# Substitutions in a nanobody against maleate isomerase

The target is maleate isomerase: METEIPALLRAREAILSDRFTFHASRMRMKNVSKEELERMDDDSLRCAVELSDAAVEVQAYACLVAIMSRGMGYHKVSQQRLHDATVTNGLPTPIVSSAGALVDSLHTIGAKKVSIICPYMKPLTRMVVDYIESEGIEVQDFMALEIPNNLDVAAQDPNAPAELWKKLDVTGIDAIVASACVQMPSLPAIENIEKASGIPTISAAVATTYEILKTLNLEPVAPGGGFLLSGK

The starting nanobody, numbered sequentially along its chain, is: QVQLQESGGGLVQPGGSLRLSCAASGDTSRINFMGWYRQSPGKQRELVATISSEGSTDHVYSVKGRFTISRENAKNAWYLQMNSLKPEDTGVYYCHAVLKGGKDSWGQGTQVTVSS

Backbone model:
Amino acid sequence: METEIPALLRAREAILSDRFTFHASRMRMKNVSKEELERMDDDSLRCAVELSDAAVEVQAYACLVAIMSRGMGYHKVSQQRLHDATVTNGLPTPIVSSAGALVDSLHTIGAKKVSIICPYMKPLTRMVVDYIESEGIEVQDFMALEIPNNLDVAAQDPNAPAELWKKLDVTGIDAIVASACVQMPSLPAIENIEKASGIPTISAAVATTYEILKTLNLEPVAPGGGFLLSGK
Amino acid sequence: QVQLQESGGGLVQPGGSLRLSCAASGDTSRINFMGWYRQSPGKQRELVATISSEGSTDHVYSVKGRFTISRENAKNAWYLQMNSLKPEDTGVYYCHAVLKGGKDSWGQGTQVTVSS
Repeated sequence: METEIPALLRAREAILSDRFTFHASRMRMKNVSKEELERMDDDSLRCAVELSDAAVEVQAYACLVAIMSRGMGYHKVSQQRLHDATVTNGLPTPIVSSAGALVDSLHTIGAKKVSIICPYMKPLTRMVVDYIESEGIEVQDFMALEIPNNLDVAAQDPNAPAELWKKLDVTGIDAIVASACVQMPSLPAIENIEKASGIPTISAAVATTYEILKTLNLEPVAPGGGFLLSGK
Repeated sequence: QVQLQESGGGLVQPGGSLRLSCAASGDTSRINFMGWYRQSPGKQRELVATISSEGSTDHVYSVKGRFTISRENAKNAWYLQMNSLKPEDTGVYYCHAVLKGGKDSWGQGTQVTVSS
């Protein structure tokens, strides 16, 4: 989150006049486990209050699986919980979540069937698949990279998805999700996958950037963001 | 703090009905909205329905038309009316409260079993 979303918005500054400042508050996690994800989600309230103290215009909750681990549909509840915390703090702030953004972006591009790359172990990947399918989007195929450590997820080669997608079954799909985790880098691969496959390609980071821009009432355009952030 | 207690679970045949109740105690004036969740064996917990302090409801796709969340403010009580029950509705049902400021509280759960 702290690298790809700012990179997209900085790239946007090269073609449009809007300017962005970035503020982060971190939730603690050493390993990607269900217990740590639940603690991370509980800690998100502190982060939302702290960020609202900076009078930011929008907040993004960037851990998709922390939300999804709370159950199907939870992004609607999480977004309301965090917004309520900012209201109570006296500085109401709109909330975007990466889980909500991923699902909503797939609906925005009209995707009914997708194939997905996740960095997670198989049980957590199944959770992500089930969450997406609960929103009416069929998952044709998925890849679990089985990376248990959060720092190792962030250290993955950002170009790797440009080769990995070739191992997915893409028959009859409407979109490729090149990374279902904001922390798994994929940004340099997005447009390369689209060029090679002819299929719209998004990531959790690209989807979250789209929803941030829409929430700010800005044109959802950013160089390097693929079809979703193309303005088309 | 808020404490939540579910009741009304049980064994029912397919096509039957149950009404779950959630009673809240403690600092109930701070409850901002309520929800019902369920968890089937071997599956992740899923949201079923929410109701806001203003009375606006939302139901997930799989239960729309069959389940209805409601509230009774005078009793600090929330309900889930479950009609046309199916075996896939089997699971533990949890009441969930979100307080002003975003903190949450969970009930301990009530078992619903739908089998012939």

All structures and binding effects here are computed predictions, not laboratory measurements.

## Tryptophan in place of Val98

The first variant enlarges Val98, in the binder's CDR3 loop. The starting design has no reliable placement on the target, so its residues have no known contacts. The modelled interaction gets weaker. The placement stays uncertain, leaving no contacts to explain why.

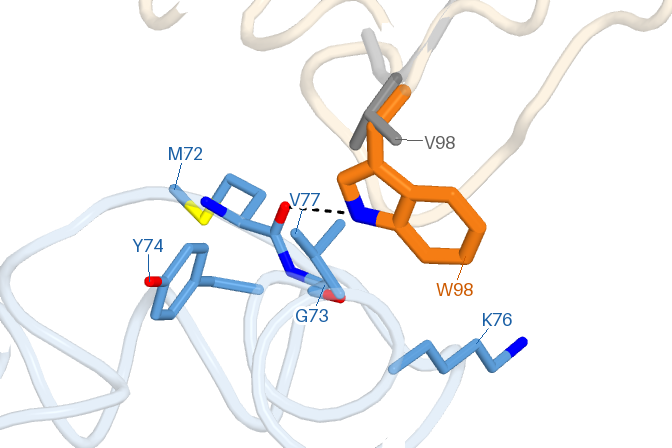
Tryptophan (orange) in place of Val98 (gray, overlaid from the old binder), with target Met72 to Tyr74, Lys76 and Val77 in blue. Dashes in these pictures mark polar contacts in a single prediction; only those that persist from model to model count as bonds in the text.

## Phenylalanine in place of Gly102

An aromatic ring replaces a flexible CDR3 glycine of the starting design. This is predicted to be harmful, and no definite binding position emerges.

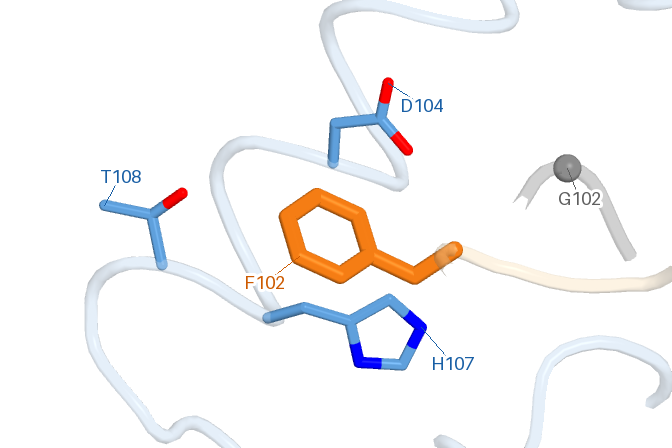
Phenylalanine in place of Gly102, overlaid near target Asp104, His107 and Thr108.

## Tryptophan in place of Phe33 and Gly101, glutamate in place of Asp104

CDR1 and CDR3 each receive a large ring, while a CDR3 acid lengthens. Together they weaken the modelled interaction, and the binder remains unplaced.

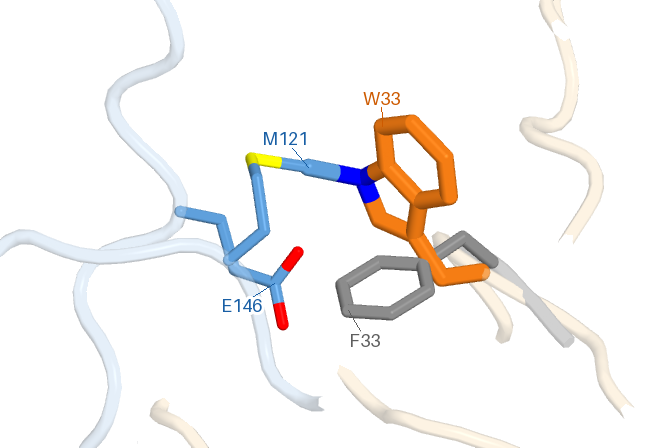
Tryptophan in place of Phe33, overlaid near target Met121 and Glu146.

## Tyrosine in place of Asp58, phenylalanine in place of Gly101, threonine in place of Lys103

This variant removes two charges and adds two rings across CDR2 and CDR3. Predicted binding falls, again without a trustworthy structure.

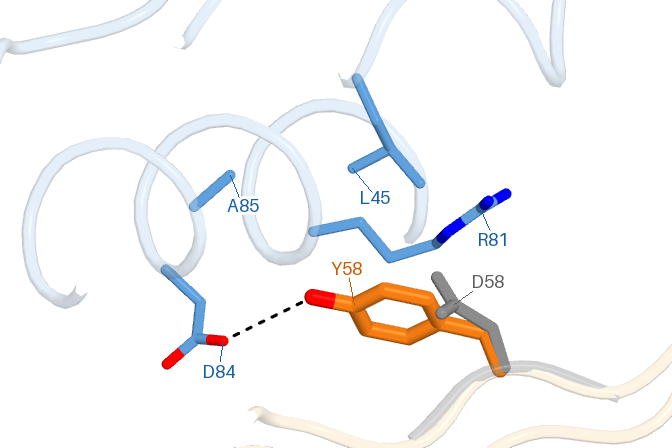
Tyrosine in place of Asp58, overlaid near target Leu45, Arg81 and Asp84.

## Asparagine in place of Gly102

Here the CDR3 glycine gains a small polar side chain. The modelled interaction weakens, and its geometry stays unresolved.

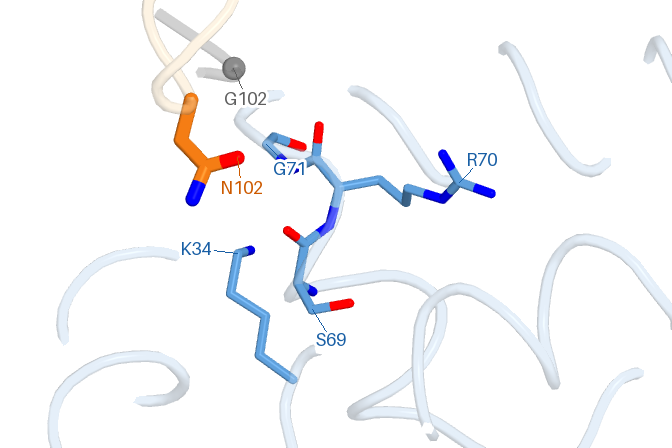
Asparagine in place of Gly102, overlaid near target Lys34, Ser69 and Arg70.

## Tyrosine in place of Gly102

Tyrosine offers the same position both a ring and a hydroxyl. It is predicted to be harmful, with no dependable contacts to interpret.

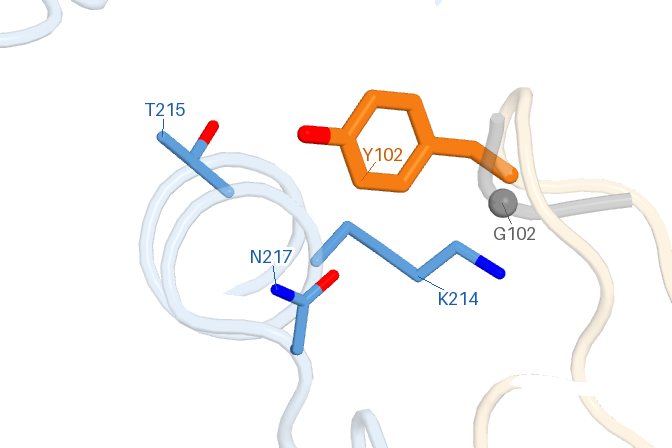
Tyrosine in place of Gly102, overlaid near target Lys214, Thr215 and Asn217.

## Asparagine in place of Gly101, aspartate in place of Gly102

Both CDR3 glycines become polar residues, one of them charged. The modelled interaction gets weaker and remains ill-defined, so the starting sequence is still the working design.

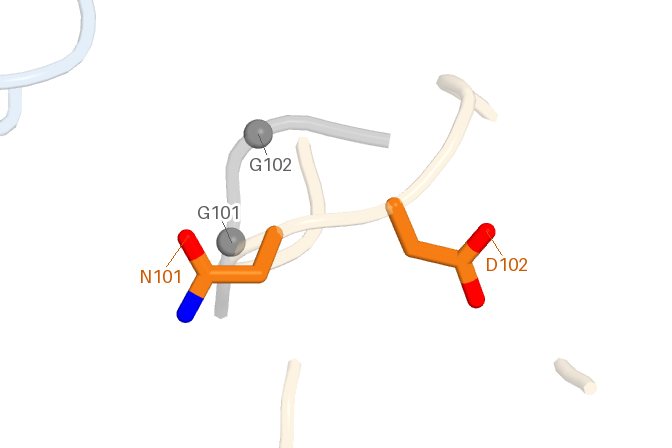
Asparagine and aspartate in place of Gly101 and Gly102, overlaid with no target residue close enough to draw.

## Leucine in place of Asp104

A CDR3 acid with unknown partners gives way to a hydrophobic side chain of similar shape. The modelled interaction gets much stronger, and this becomes the working design. The binder now has a credible placement, with Leu104 against target Arg81. Arginine carries a hydrocarbon stretch beneath its charged tip, which may explain why leucine suits it.

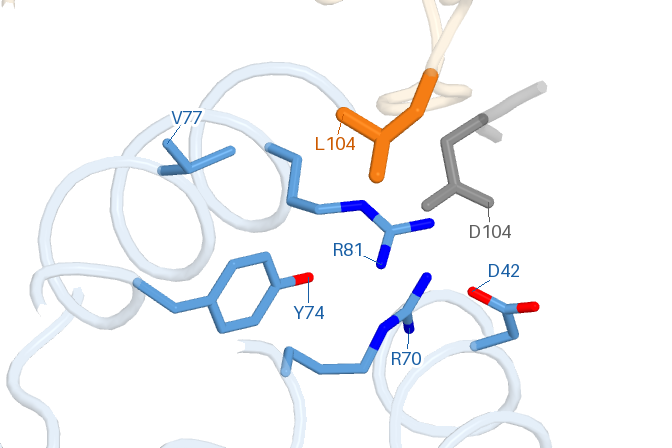
Leucine in place of Asp104, with target Arg70, Tyr74, Val77 and Arg81.

## Aspartate in place of Glu54, proline in place of Asp58, glutamate in place of Lys103

In CDR2, Asp58 rests against target Lys76 and forms a salt bridge with it. Binder Glu54 and Lys103 have no lasting target contacts. The combination is predicted to be very helpful, and all three substitutions carry forward.

Pro58 only grazes Lys76, and the other two still lack steady partners. Elsewhere, binder Ser53 gains hydrogen bonds to target Gln80 and Asp84, and binder Phe33 meets target Arg81. Binder Tyr37 and Gly101 lose their contacts with target Val77 and Thr88, respectively. A shift in seating may more than repay the lost salt bridge, but no single substitution can take the credit.

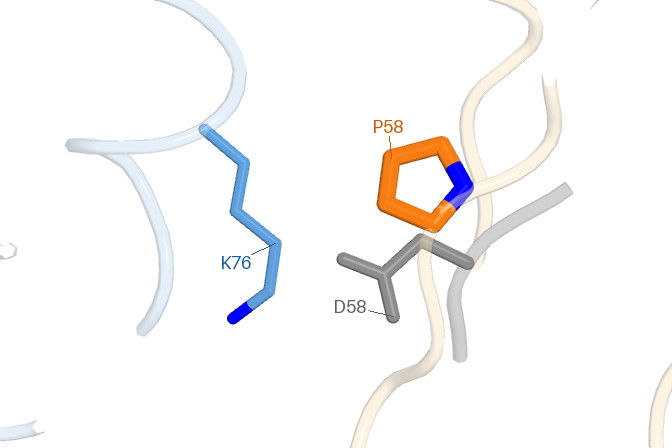
Proline in place of Asp58, with target Lys76.

## Methionine in place of Phe33, tyrosine in place of Pro58, glycine in place of Val98

Phe33 lies against target Val77, Gln80 and Arg81, while Pro58 brushes Lys76 and Val98 touches Arg81. The modelled interaction gets much weaker.

Met33 keeps Val77 and Gln80, but neither it nor Gly98 holds Arg81. Binder Ser53 loses both hydrogen bonds, and Leu104 loses a contact with target Arg70. New contacts appear, including a hydrogen bond from Tyr58 to target Glu135, but apparently cannot offset these losses.

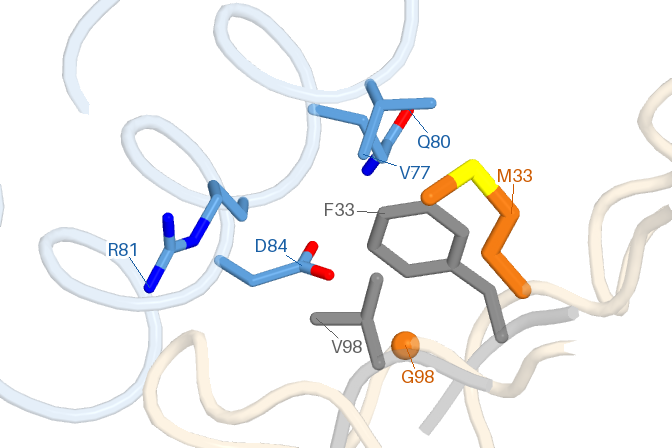
Methionine in place of Phe33 and glycine in place of Val98, with target Val77, Gln80, Arg81 and Asp84.

## Tryptophan in place of Val98 and Gly102, valine in place of Gly101

Val98 touches target Arg81, the Gly102 backbone hydrogen-bonds to it, and Gly101 skims target Leu45. Enlarging all three is predicted to be very harmful. The binder loses its reliable placement, perhaps because CDR3 must stay compact and flexible to fit around Arg81.

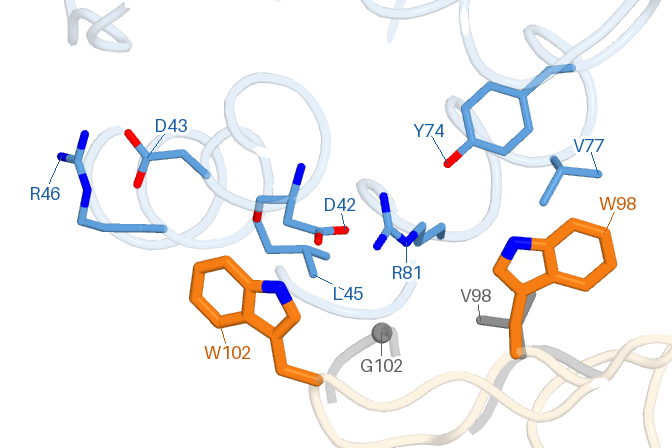
Tryptophan in place of Val98 and Gly102, laid onto the earlier pose near target Leu45, Tyr74, Val77 and Arg81.

## Serine in place of Asn32, isoleucine in place of Phe33

In CDR1, Asn32 hydrogen-bonds to target Asp84, and Phe33 spans target Val77, Gln80 and Arg81. The modelled interaction gets stronger, and both substitutions join the working design.

Ser32 hardly reaches Asp84, Ile33 touches only Gln80, and binder His96 leaves Val77. These reduced contacts do not explain the gain, though smaller side chains might sit more comfortably against the target helix.

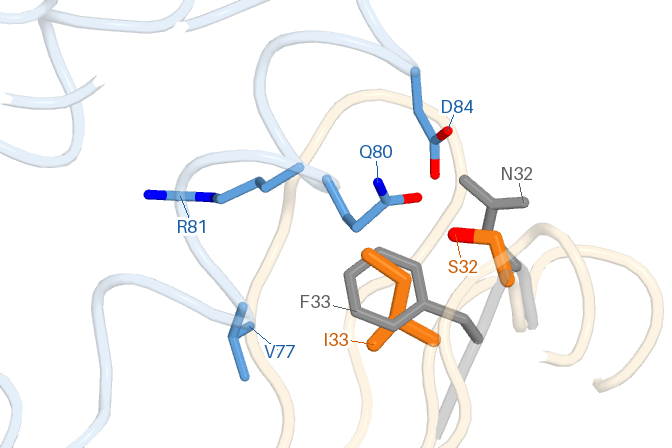
Serine in place of Asn32 and isoleucine in place of Phe33, with target Val77, Gln80, Arg81 and Asp84.

## Tryptophan in place of Val98, revisited

This time Val98, resting against target Arg81, changes alone. Predicted binding drops sharply, and the placement becomes uncertain. The indole is probably too bulky for the space that valine occupies.

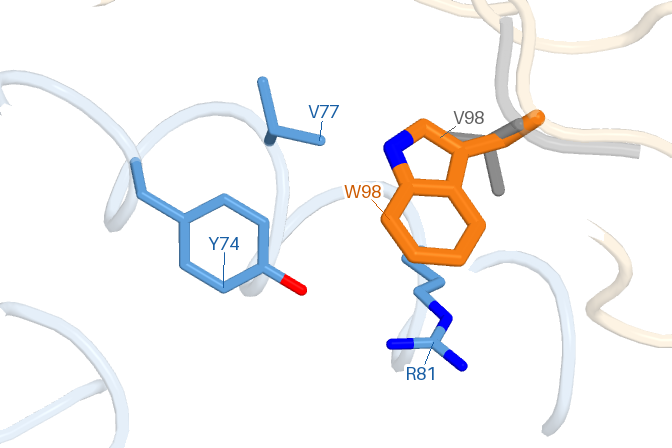
Tryptophan in place of Val98, with target Tyr74, Val77 and Arg81.

## Threonine in place of Ser32, methionine in place of Ile33

Ser32 just reaches target Asp84, and Ile33 leans on target Gln80. The pair of substitutions is predicted to be harmful.

Thr32 hydrogen-bonds to Asp84, and Met33 adds target Val77, among other new contacts. However, binder Ser53 loses its bond to Asp84, while binder Ser52 and Leu104 part from target Gln80 and Arg70, respectively. Which contacts survive seems to matter more than adding others.

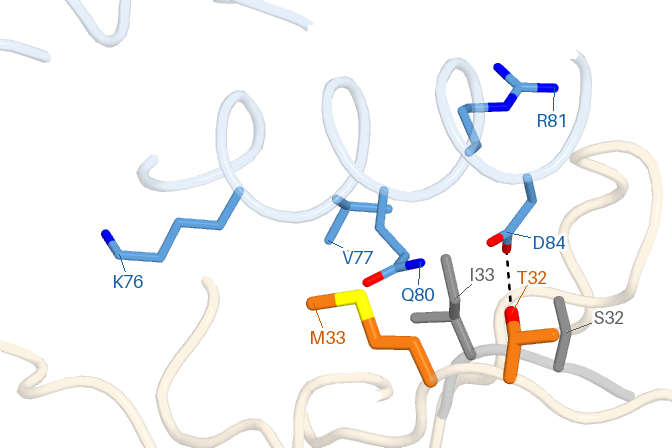
Threonine in place of Ser32 and methionine in place of Ile33, with target Val77, Gln80 and Asp84.

## Tryptophan in place of Ile33

A large ring replaces the branched side chain beside target Gln80. The modelled interaction gets much weaker. Trp33 touches target Val77 as well as Gln80, but the bond from binder Ser53 to target Asp84 disappears again. The added bulk may push neighbouring CDR2 out of position.

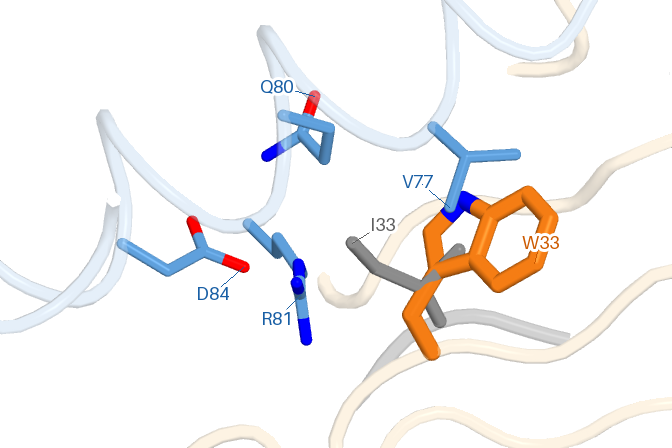
Tryptophan in place of Ile33, with target Val77, Gln80, Arg81 and Asp84.

## What this target wants from a binder

The best design carries Ser32, Ile33, Asp54, Pro58, Glu103 and Leu104. It is predicted to bind far more strongly than the start, through a confidently modelled interface: QVQLQESGGGLVQPGGSLRLSCAASGDTSRISIMGWYRQSPGKQRELVATISSDGSTPHVYSVKGRFTISRENAKNAWYLQMNSLKPEDTGVYYCHAVLKGGELSWGQGTQVTVSS

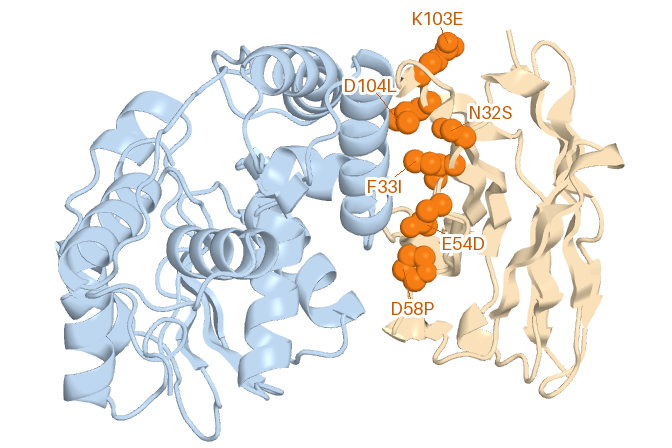
The final complex, with the target pale blue, the binder pale orange and substituted side chains as orange spheres.

The predictions favor a binder fitted along the target helix from Lys76 to Asp84. In CDR3, they favor hydrophobic leucine at 104 against target Arg70 and Arg81, the only gain traced to a single substitution. Compact Val98 and the Gly102 backbone also engage Arg81. Isoleucine at 33, paired with serine at 32, joins Ser52 against target Gln80, while small, polar Ser53 hydrogen-bonds to Gln80 and Asp84.

The framework contributes too, although no variant tests it. Binder Arg45 and Leu47 form backbone hydrogen bonds with target Met72, which binder Glu46 also touches. Leu47 lies against target Gly73, Lys76 and Val77, and binder Gln44 and Tyr61 meet target Met127 and Glu135, respectively.

The predictions disfavor tryptophan at binder position 33 or 98, combinations that crowd the CDR3 glycines, and extra contacts that come at the cost of the bond between binder Ser53 and target Asp84.